User: The target is a glycosyltransferase from Bacteroides: MIAPLLSIITVNYNNKSGLIRTLNSIKNQESVFFEHIIIDANSTDGSKDAILLYEKEITFPLYWVSEPDNGIYDGMNKGIKQAHGEYLFFLNSGDTLISNTILQEIAFRW

The starting antibody Fv, numbered sequentially along each chain, is: VH: QVQLKQSGAELVRPGASVKLSCKASGYTFTNDYANWLKKRPGQGLEWIARIILRGGKAYYNENFKDKATLTAEKSSSNVYMQLSSLTSEDSAVYFCARVKPRDSSDSNSNRSVWGTGTTVTVSS VL: DIVMTQSQKFMSTSGGDRVSITCKTSQNLLNLVAWFQQKPGQSPKLLIYSASTRNTGVSDRFTGSGSGTEFIFTISYAQSEDLADYFCHQRVTQTSTFGAGTKLELK

Advisor: All structures and effects on binding here are computed, based on how a predictive model judges the interface, and none is measured.

User: The first round is heavy Tyr33Ile, in CDR-H1. The tyrosine lies against target Pro4, Pro61 and His84 and hydrogen-bonds to Glu35. Is the prediction a stronger binder, a weaker binder or no change?

Advisor: No real change is predicted, so the starting design stays. Isoleucine still meets target Pro4 and His84, but loses Pro61 and cannot hydrogen-bond to Glu35. New contacts elsewhere, including heavy Val99 against target His84, may compensate.

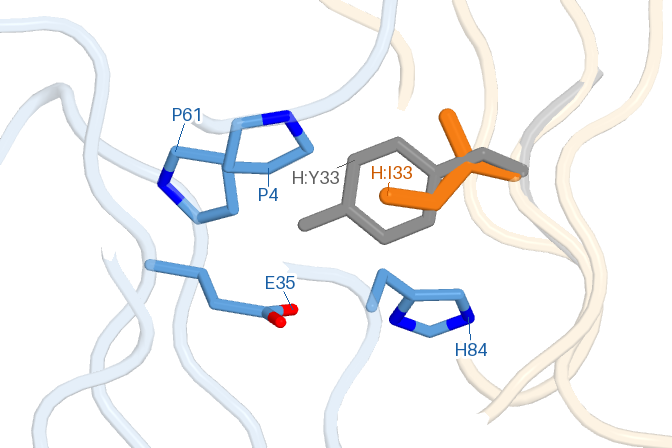
Heavy Tyr33Ile, with the old side chain gray, the new one orange and target Pro4, Glu35, Pro61 and His84 blue. In every panel, a dashed line is a polar contact in that particular model; the text goes by what most predictions agree on, which may be fewer bonds.

User: In CDR-H2, heavy Ile52 only grazes target Pro61. Does Ile52Asp sacrifice binding strength?

Advisor: No, predicted strength improves, making this the best design so far. The aspartate just brushes target Leu62, and heavy Asn31 loses its hydrogen bond to target Gln82, so the contacts don't explain the gain. A polar side chain may suit a position with so little to bury against the target.

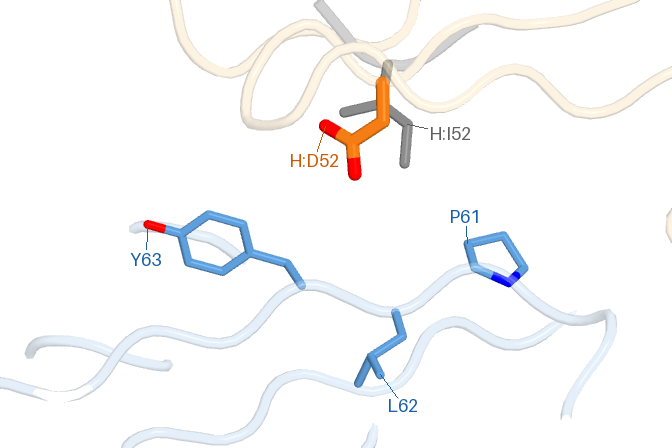
Heavy Ile52Asp near target Pro61, Leu62 and Tyr63.

User: Heavy Asp32, in CDR-H1, makes only faint contact with target His84. Suppose Asp32Asn is introduced. What happens to binding?

Advisor: Probably very little, and the mutation is not kept. Asparagine touches target His84 just as lightly, suggesting that the negative charge matters little here.

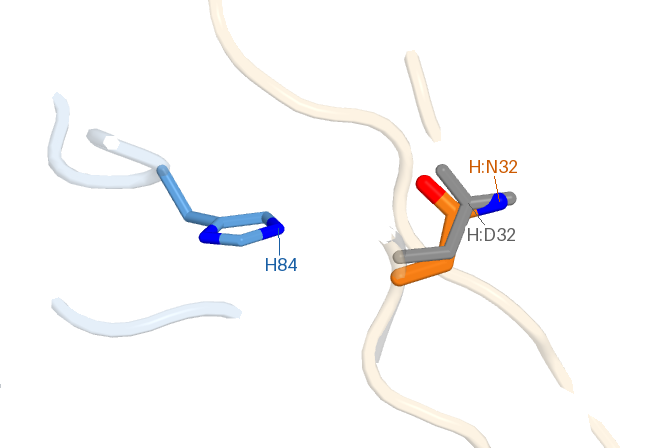
Heavy Asp32Asn beside target His84.

User: Heavy Val99, in CDR-H3, rests against target Ile2 and Ala3, while light Asn55, in CDR-L2, has no lasting target contact. Would heavy Val99Pro/light Asn55Asp be a gain or a loss?

Advisor: A large predicted loss, so both are dropped. Proline keeps target Ala3 but loses Ile2, and light Asp55 stays off the target. Heavy Pro101, Arg102 and Arg111 lose contacts with target Ala83 and His84, although heavy Ser109 and Asn110 gain hydrogen bonds to target Glu86. Proline's constrained backbone may reshape CDR-H3, but the two mutations are not tested separately.

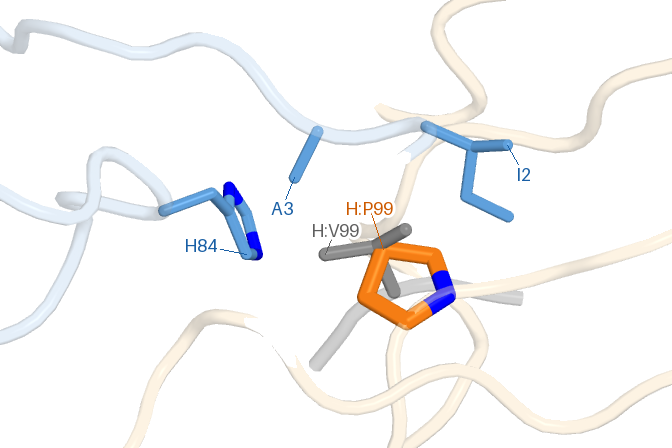
Heavy Val99Pro with target Ile2, Ala3 and His84.

User: Next comes heavy Arg54Trp/heavy Pro101Leu/light His89Leu. Arg54, in CDR-H2, forms a salt bridge with target Glu35, leans on Tyr63 and hydrogen-bonds to Gln82. Heavy Pro101 meets target His84, and light His89 meets target Met1. Is the combination expected to enhance or reduce affinity?

Advisor: It is expected to reduce it sharply, and is discarded. The model cannot place this binder reliably, so there are no new contacts to read. Tryptophan lacks arginine's charge and much of its hydrogen-bonding ability, a plausible cost, but either leucine could also be responsible.

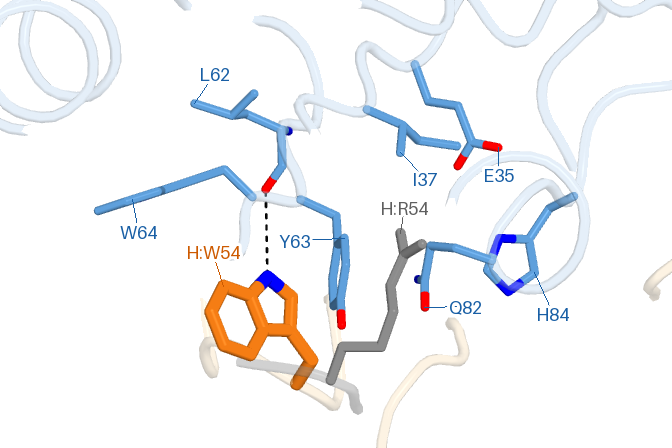
Heavy Arg54Trp among target residues including Glu35, Tyr63, Gln82 and His84.

User: Can you tell me whether heavy Tyr33Ser/heavy Tyr59Ile/light Leu30Ala improves or worsens binding? Tyr33 has its original contacts, Tyr59 in CDR-H2 covers target Phe60 and Pro61, and Leu30 in CDR-L1 touches target Phe108.

Advisor: Neither; the prediction looks neutral, and the best design so far stands. Heavy Ser33 gives up the tyrosine's contacts but hydrogen-bonds to target His84. Heavy Ile59 and light Ala30 keep their predecessors' partners, and heavy Arg111 gains a hydrogen bond to the backbone of target Gly85. These positions seem to tolerate smaller side chains, though opposing effects could be cancelling.

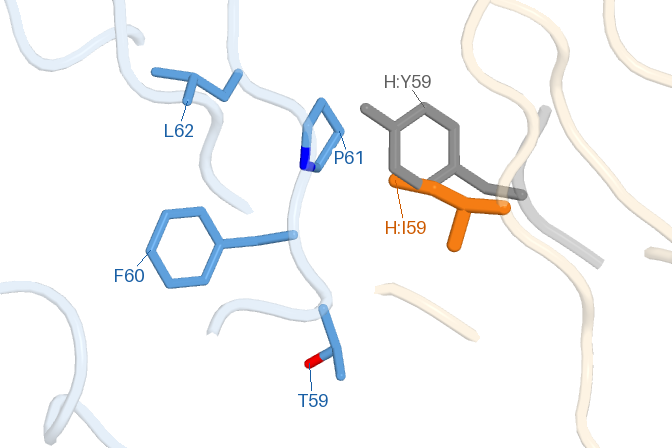
Heavy Tyr59Ile beside target Thr59, Phe60, Pro61 and Leu62.

User: Now take heavy Tyr59Phe/heavy Arg111Leu/light Thr93Ile. Tyr59 covers target Phe60 and Pro61, Arg111 in CDR-H3 hydrogen-bonds to the backbone of target His84, and Thr93 in CDR-L3 skims target Phe33. Stronger, weaker or unchanged?

Advisor: A weaker binder is predicted, so none is kept. Heavy Phe59 preserves the packing and light Ile93 reaches target Ser31, but heavy Leu111 falls out of contact. Light Arg91 also loses its hold on target Pro4 and Leu5. Leucine's side chain cannot donate a hydrogen bond, which makes Arg111Leu a reasonable suspect, though it is not isolated.

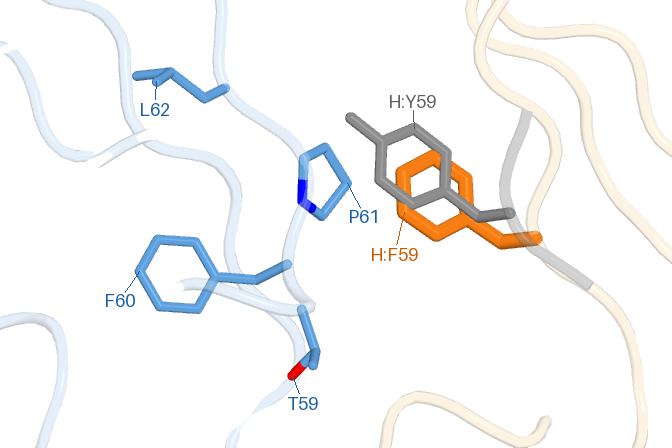
Heavy Tyr59Phe next to target Thr59, Phe60, Pro61 and Leu62.

User: Heavy Tyr33 still contacts target Pro4, Glu35, Pro61 and His84. Does Tyr33His sacrifice binding strength?

Advisor: Yes, predicted strength falls, and tyrosine stays. Histidine keeps the hydrogen bond to target Glu35 and the contact with His84, but loses both prolines. That alone can't explain the result, since serine loses them too in a neutral combination. The Glu35 bond is apparently not enough to make a residue fit here.

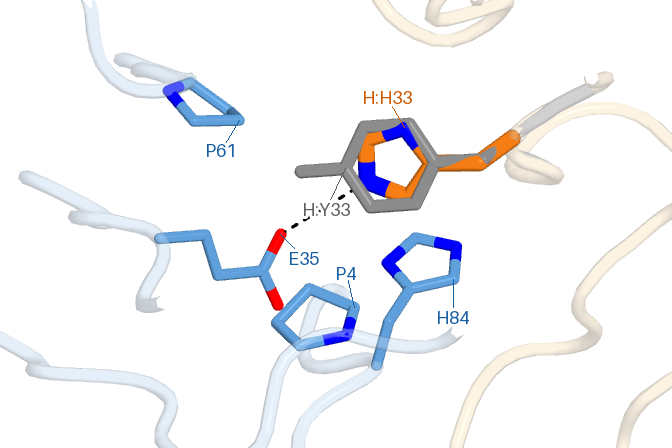
Heavy Tyr33His with target Pro4, Glu35, Pro61 and His84.

User: Light Leu30 touches target Phe108. Light Arg91, in CDR-L3, lies along target Met1 and Leu5, hydrogen-bonds to the Pro4 backbone and forms a salt bridge with Glu86. What would light Leu30Asp/light Arg91Tyr do to binding?

Advisor: It would likely improve, and the pair enters the best design so far. Asp30 still touches target Phe108. Tyr91 keeps target Met1 and Leu5 while giving up the hydrogen bond and salt bridge. An aromatic ring may suit that nonpolar N-terminal stretch better than a charged group, but the credit belongs to the pair.

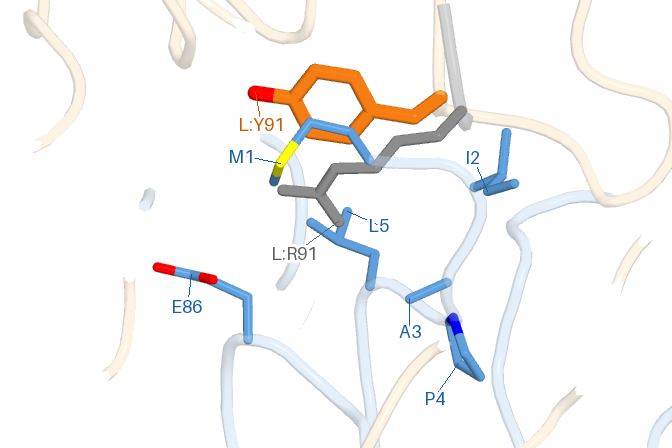
Light Arg91Tyr with target Met1 through Leu5 and Glu86.

User: Heavy Asp52 lightly touches target Leu62 and Tyr63, and light Tyr91 sits against target Met1 and Leu5. Is heavy Asp52Thr/light Tyr91Arg a gain or a loss?

Advisor: A severe loss in predicted binding, so Asp52 and Tyr91 remain. Light Arg91 keeps the same nonpolar partners and restores the salt bridge to target Glu86. Heavy Thr52 makes no stable contact, and nearby heavy Arg54 loses its hydrogen bond to the backbone of target Gln82. Perhaps Asp52 helps position that arginine. Either mutation could be costly, and the salt bridge does not rescue the pair.

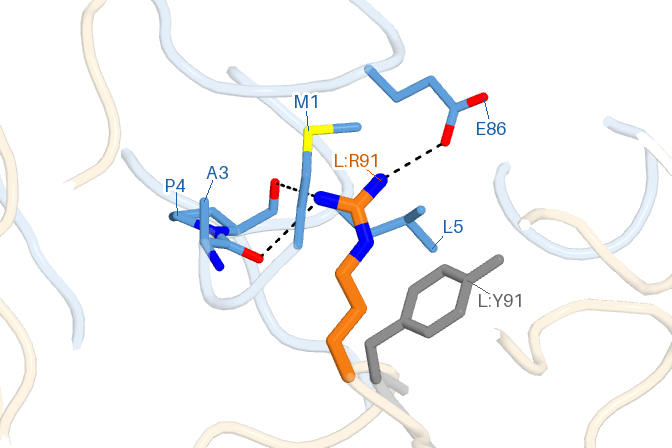
Light Tyr91Arg with target Met1, Ala3, Pro4, Leu5 and Glu86.

User: Consider heavy Asn31Arg/heavy Gly55Ser/light Ser96Leu. Asn31, in CDR-H1, hydrogen-bonds through its backbone to target His84. Gly55, in CDR-H2, is off the target, and Ser96, in CDR-L3, just reaches target Ile2. Is this expected to enhance or reduce affinity?

Advisor: It is expected to enhance it, and all three join the best design so far. Heavy Arg31 keeps the His84 bond and adds one to the backbone of target Lys81, while heavy Ser55 stays out of contact. Light Leu96 nestles against target Ile2 and Phe33, and heavy Ser112 now meets Ile2 too. Arginine's reach and leucine's nonpolar bulk could both help, but their shares are unknown.

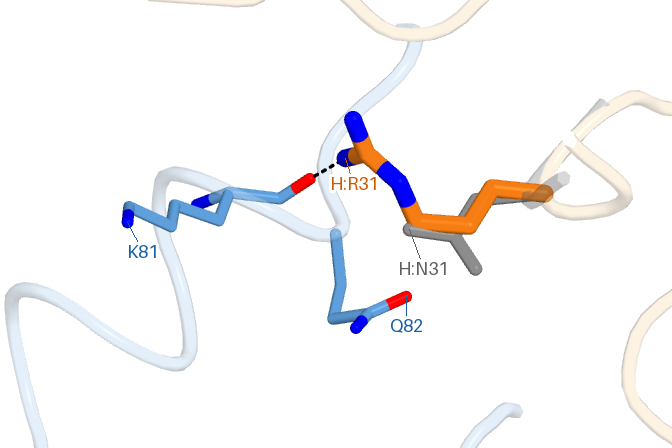
Heavy Asn31Arg near target Lys81 and Gln82.

User: Does heavy Arg31Asn/heavy Ser107Glu/light Asp30Tyr improve or worsen binding? Arg31 bonds to target Lys81 and His84, Ser107 in CDR-H3 has no regular partner, and Asp30 touches target Phe108.

Advisor: It worsens predicted binding and is not carried forward. Heavy Asn31 keeps the His84 bond but loses Lys81, and heavy Glu107 finds no partner. Light Tyr30 touches target Phe108, while light Val92 loses that contact, perhaps crowded out by the ring. Heavy Lys57 gains a salt bridge to target Glu55. The result fits a useful role for Arg31 without proving it.

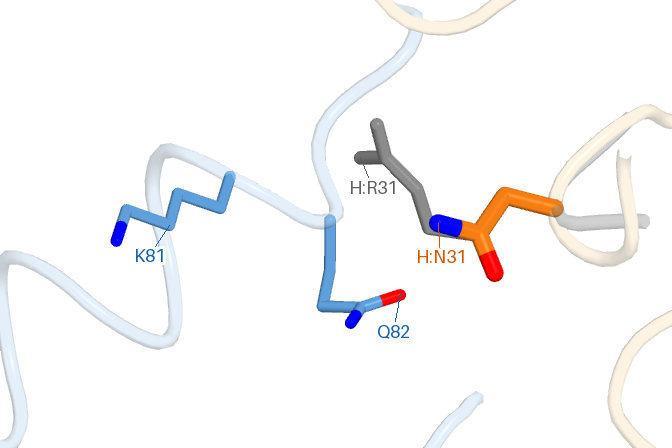
Heavy Arg31Asn beside target Lys81 and Gln82.

User: Heavy Tyr33 now contacts target Glu35, Pro61 and His84. Light His89, in CDR-L3, rests against target Met1 and hydrogen-bonds to its backbone. Is heavy Tyr33Ile/light His89Arg stronger, weaker or unchanged?

Advisor: Much weaker in the prediction, so both are left out. Heavy Ile33 retains only target His84, and light Arg89 keeps the hydrogen bond to Met1 but not the packing. Heavy Arg54 also trades a hydrogen bond to target Gln82 for contacts with Glu35 and His84. Since Tyr33Ile alone looks neutral in the starting design, suspicion falls on the long, charged Arg89, though the surrounding residues now differ.

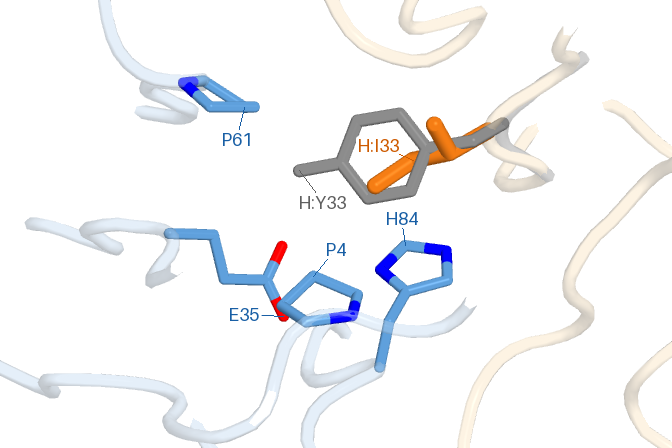
Heavy Tyr33Ile with target Pro4, Glu35, Pro61 and His84.

User: Light Gln94, in CDR-L3, hydrogen-bonds to the backbone of target Val32 and Phe34 and lies against Phe33 and Phe60. Does Gln94Met sacrifice binding strength?

Advisor: No, predicted strength is about preserved, and glutamine stays. Methionine loses the hydrogen bonds but keeps target Phe33 and Phe60 and adds Pro61. Extra nonpolar contact may offset the lost polar bonds.

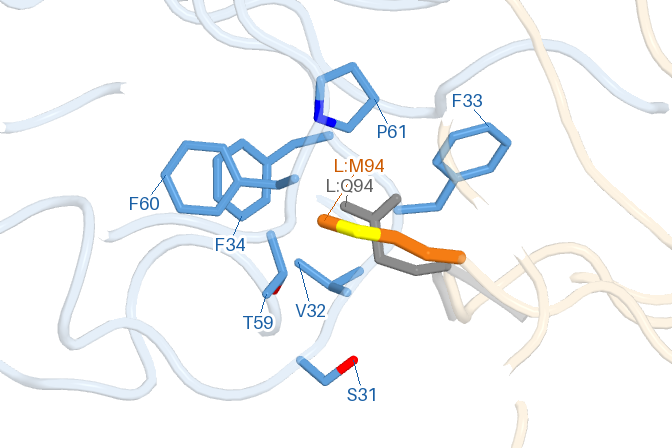
Light Gln94Met among target Ser31 through Phe34 and Thr59 through Pro61.

User: Which design is best overall, and what does this target want?

Advisor: The best carries heavy Asn31Arg/Ile52Asp/Gly55Ser and light Leu30Asp/Arg91Tyr/Ser96Leu. It has a confidently modelled interface and is predicted to bind far better than the start.

Its sequence is: VH: QVQLKQSGAELVRPGASVKLSCKASGYTFTRDYANWLKKRPGQGLEWIARIDLRSGKAYYNENFKDKATLTAEKSSSNVYMQLSSLTSEDSAVYFCARVKPRDSSDSNSNRSVWGTGTTVTVSS VL: DIVMTQSQKFMSTSGGDRVSITCKTSQNLDNLVAWFQQKPGQSPKLLIYSASTRNTGVSDRFTGSGSGTEFIFTISYAQSEDLADYFCHQYVTQTLTFGAGTKLELK

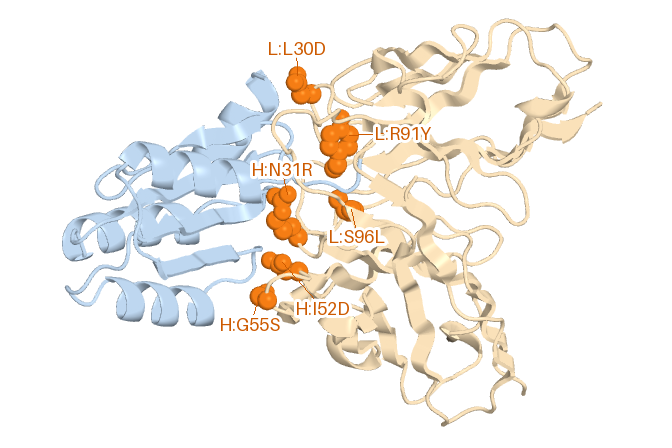
The final complex, with the target pale blue, the binder pale orange and side chains that differ from the start as orange spheres.

The predictions favor nonpolar and aromatic cover for the target's N-terminus, supplied by light His89, Tyr91 and Leu96 and heavy Val99 and Trp114. Light Val92, Gln94 and Leu96 and heavy Arg50 meet target Phe33, while heavy Tyr59 covers target Phe60 and Pro61.

Along target Lys81 to Glu86, they favor long hydrogen-bond donors that reach the backbone, as heavy Arg31, Arg54, Arg102 and Arg111 do. Heavy position 52 does best with aspartate despite little direct contact. Heavy 32 tolerates asparagine and light 94 methionine, while heavy 33 and 59 can accept smaller residues in some settings.

The predictions argue against histidine at heavy 33. On the weaker evidence of combined mutations, they also disfavor proline at heavy 99, nonpolar replacements for heavy Arg54 or Arg111, and arginine at light 89 or 91, even when the latter offers a salt bridge.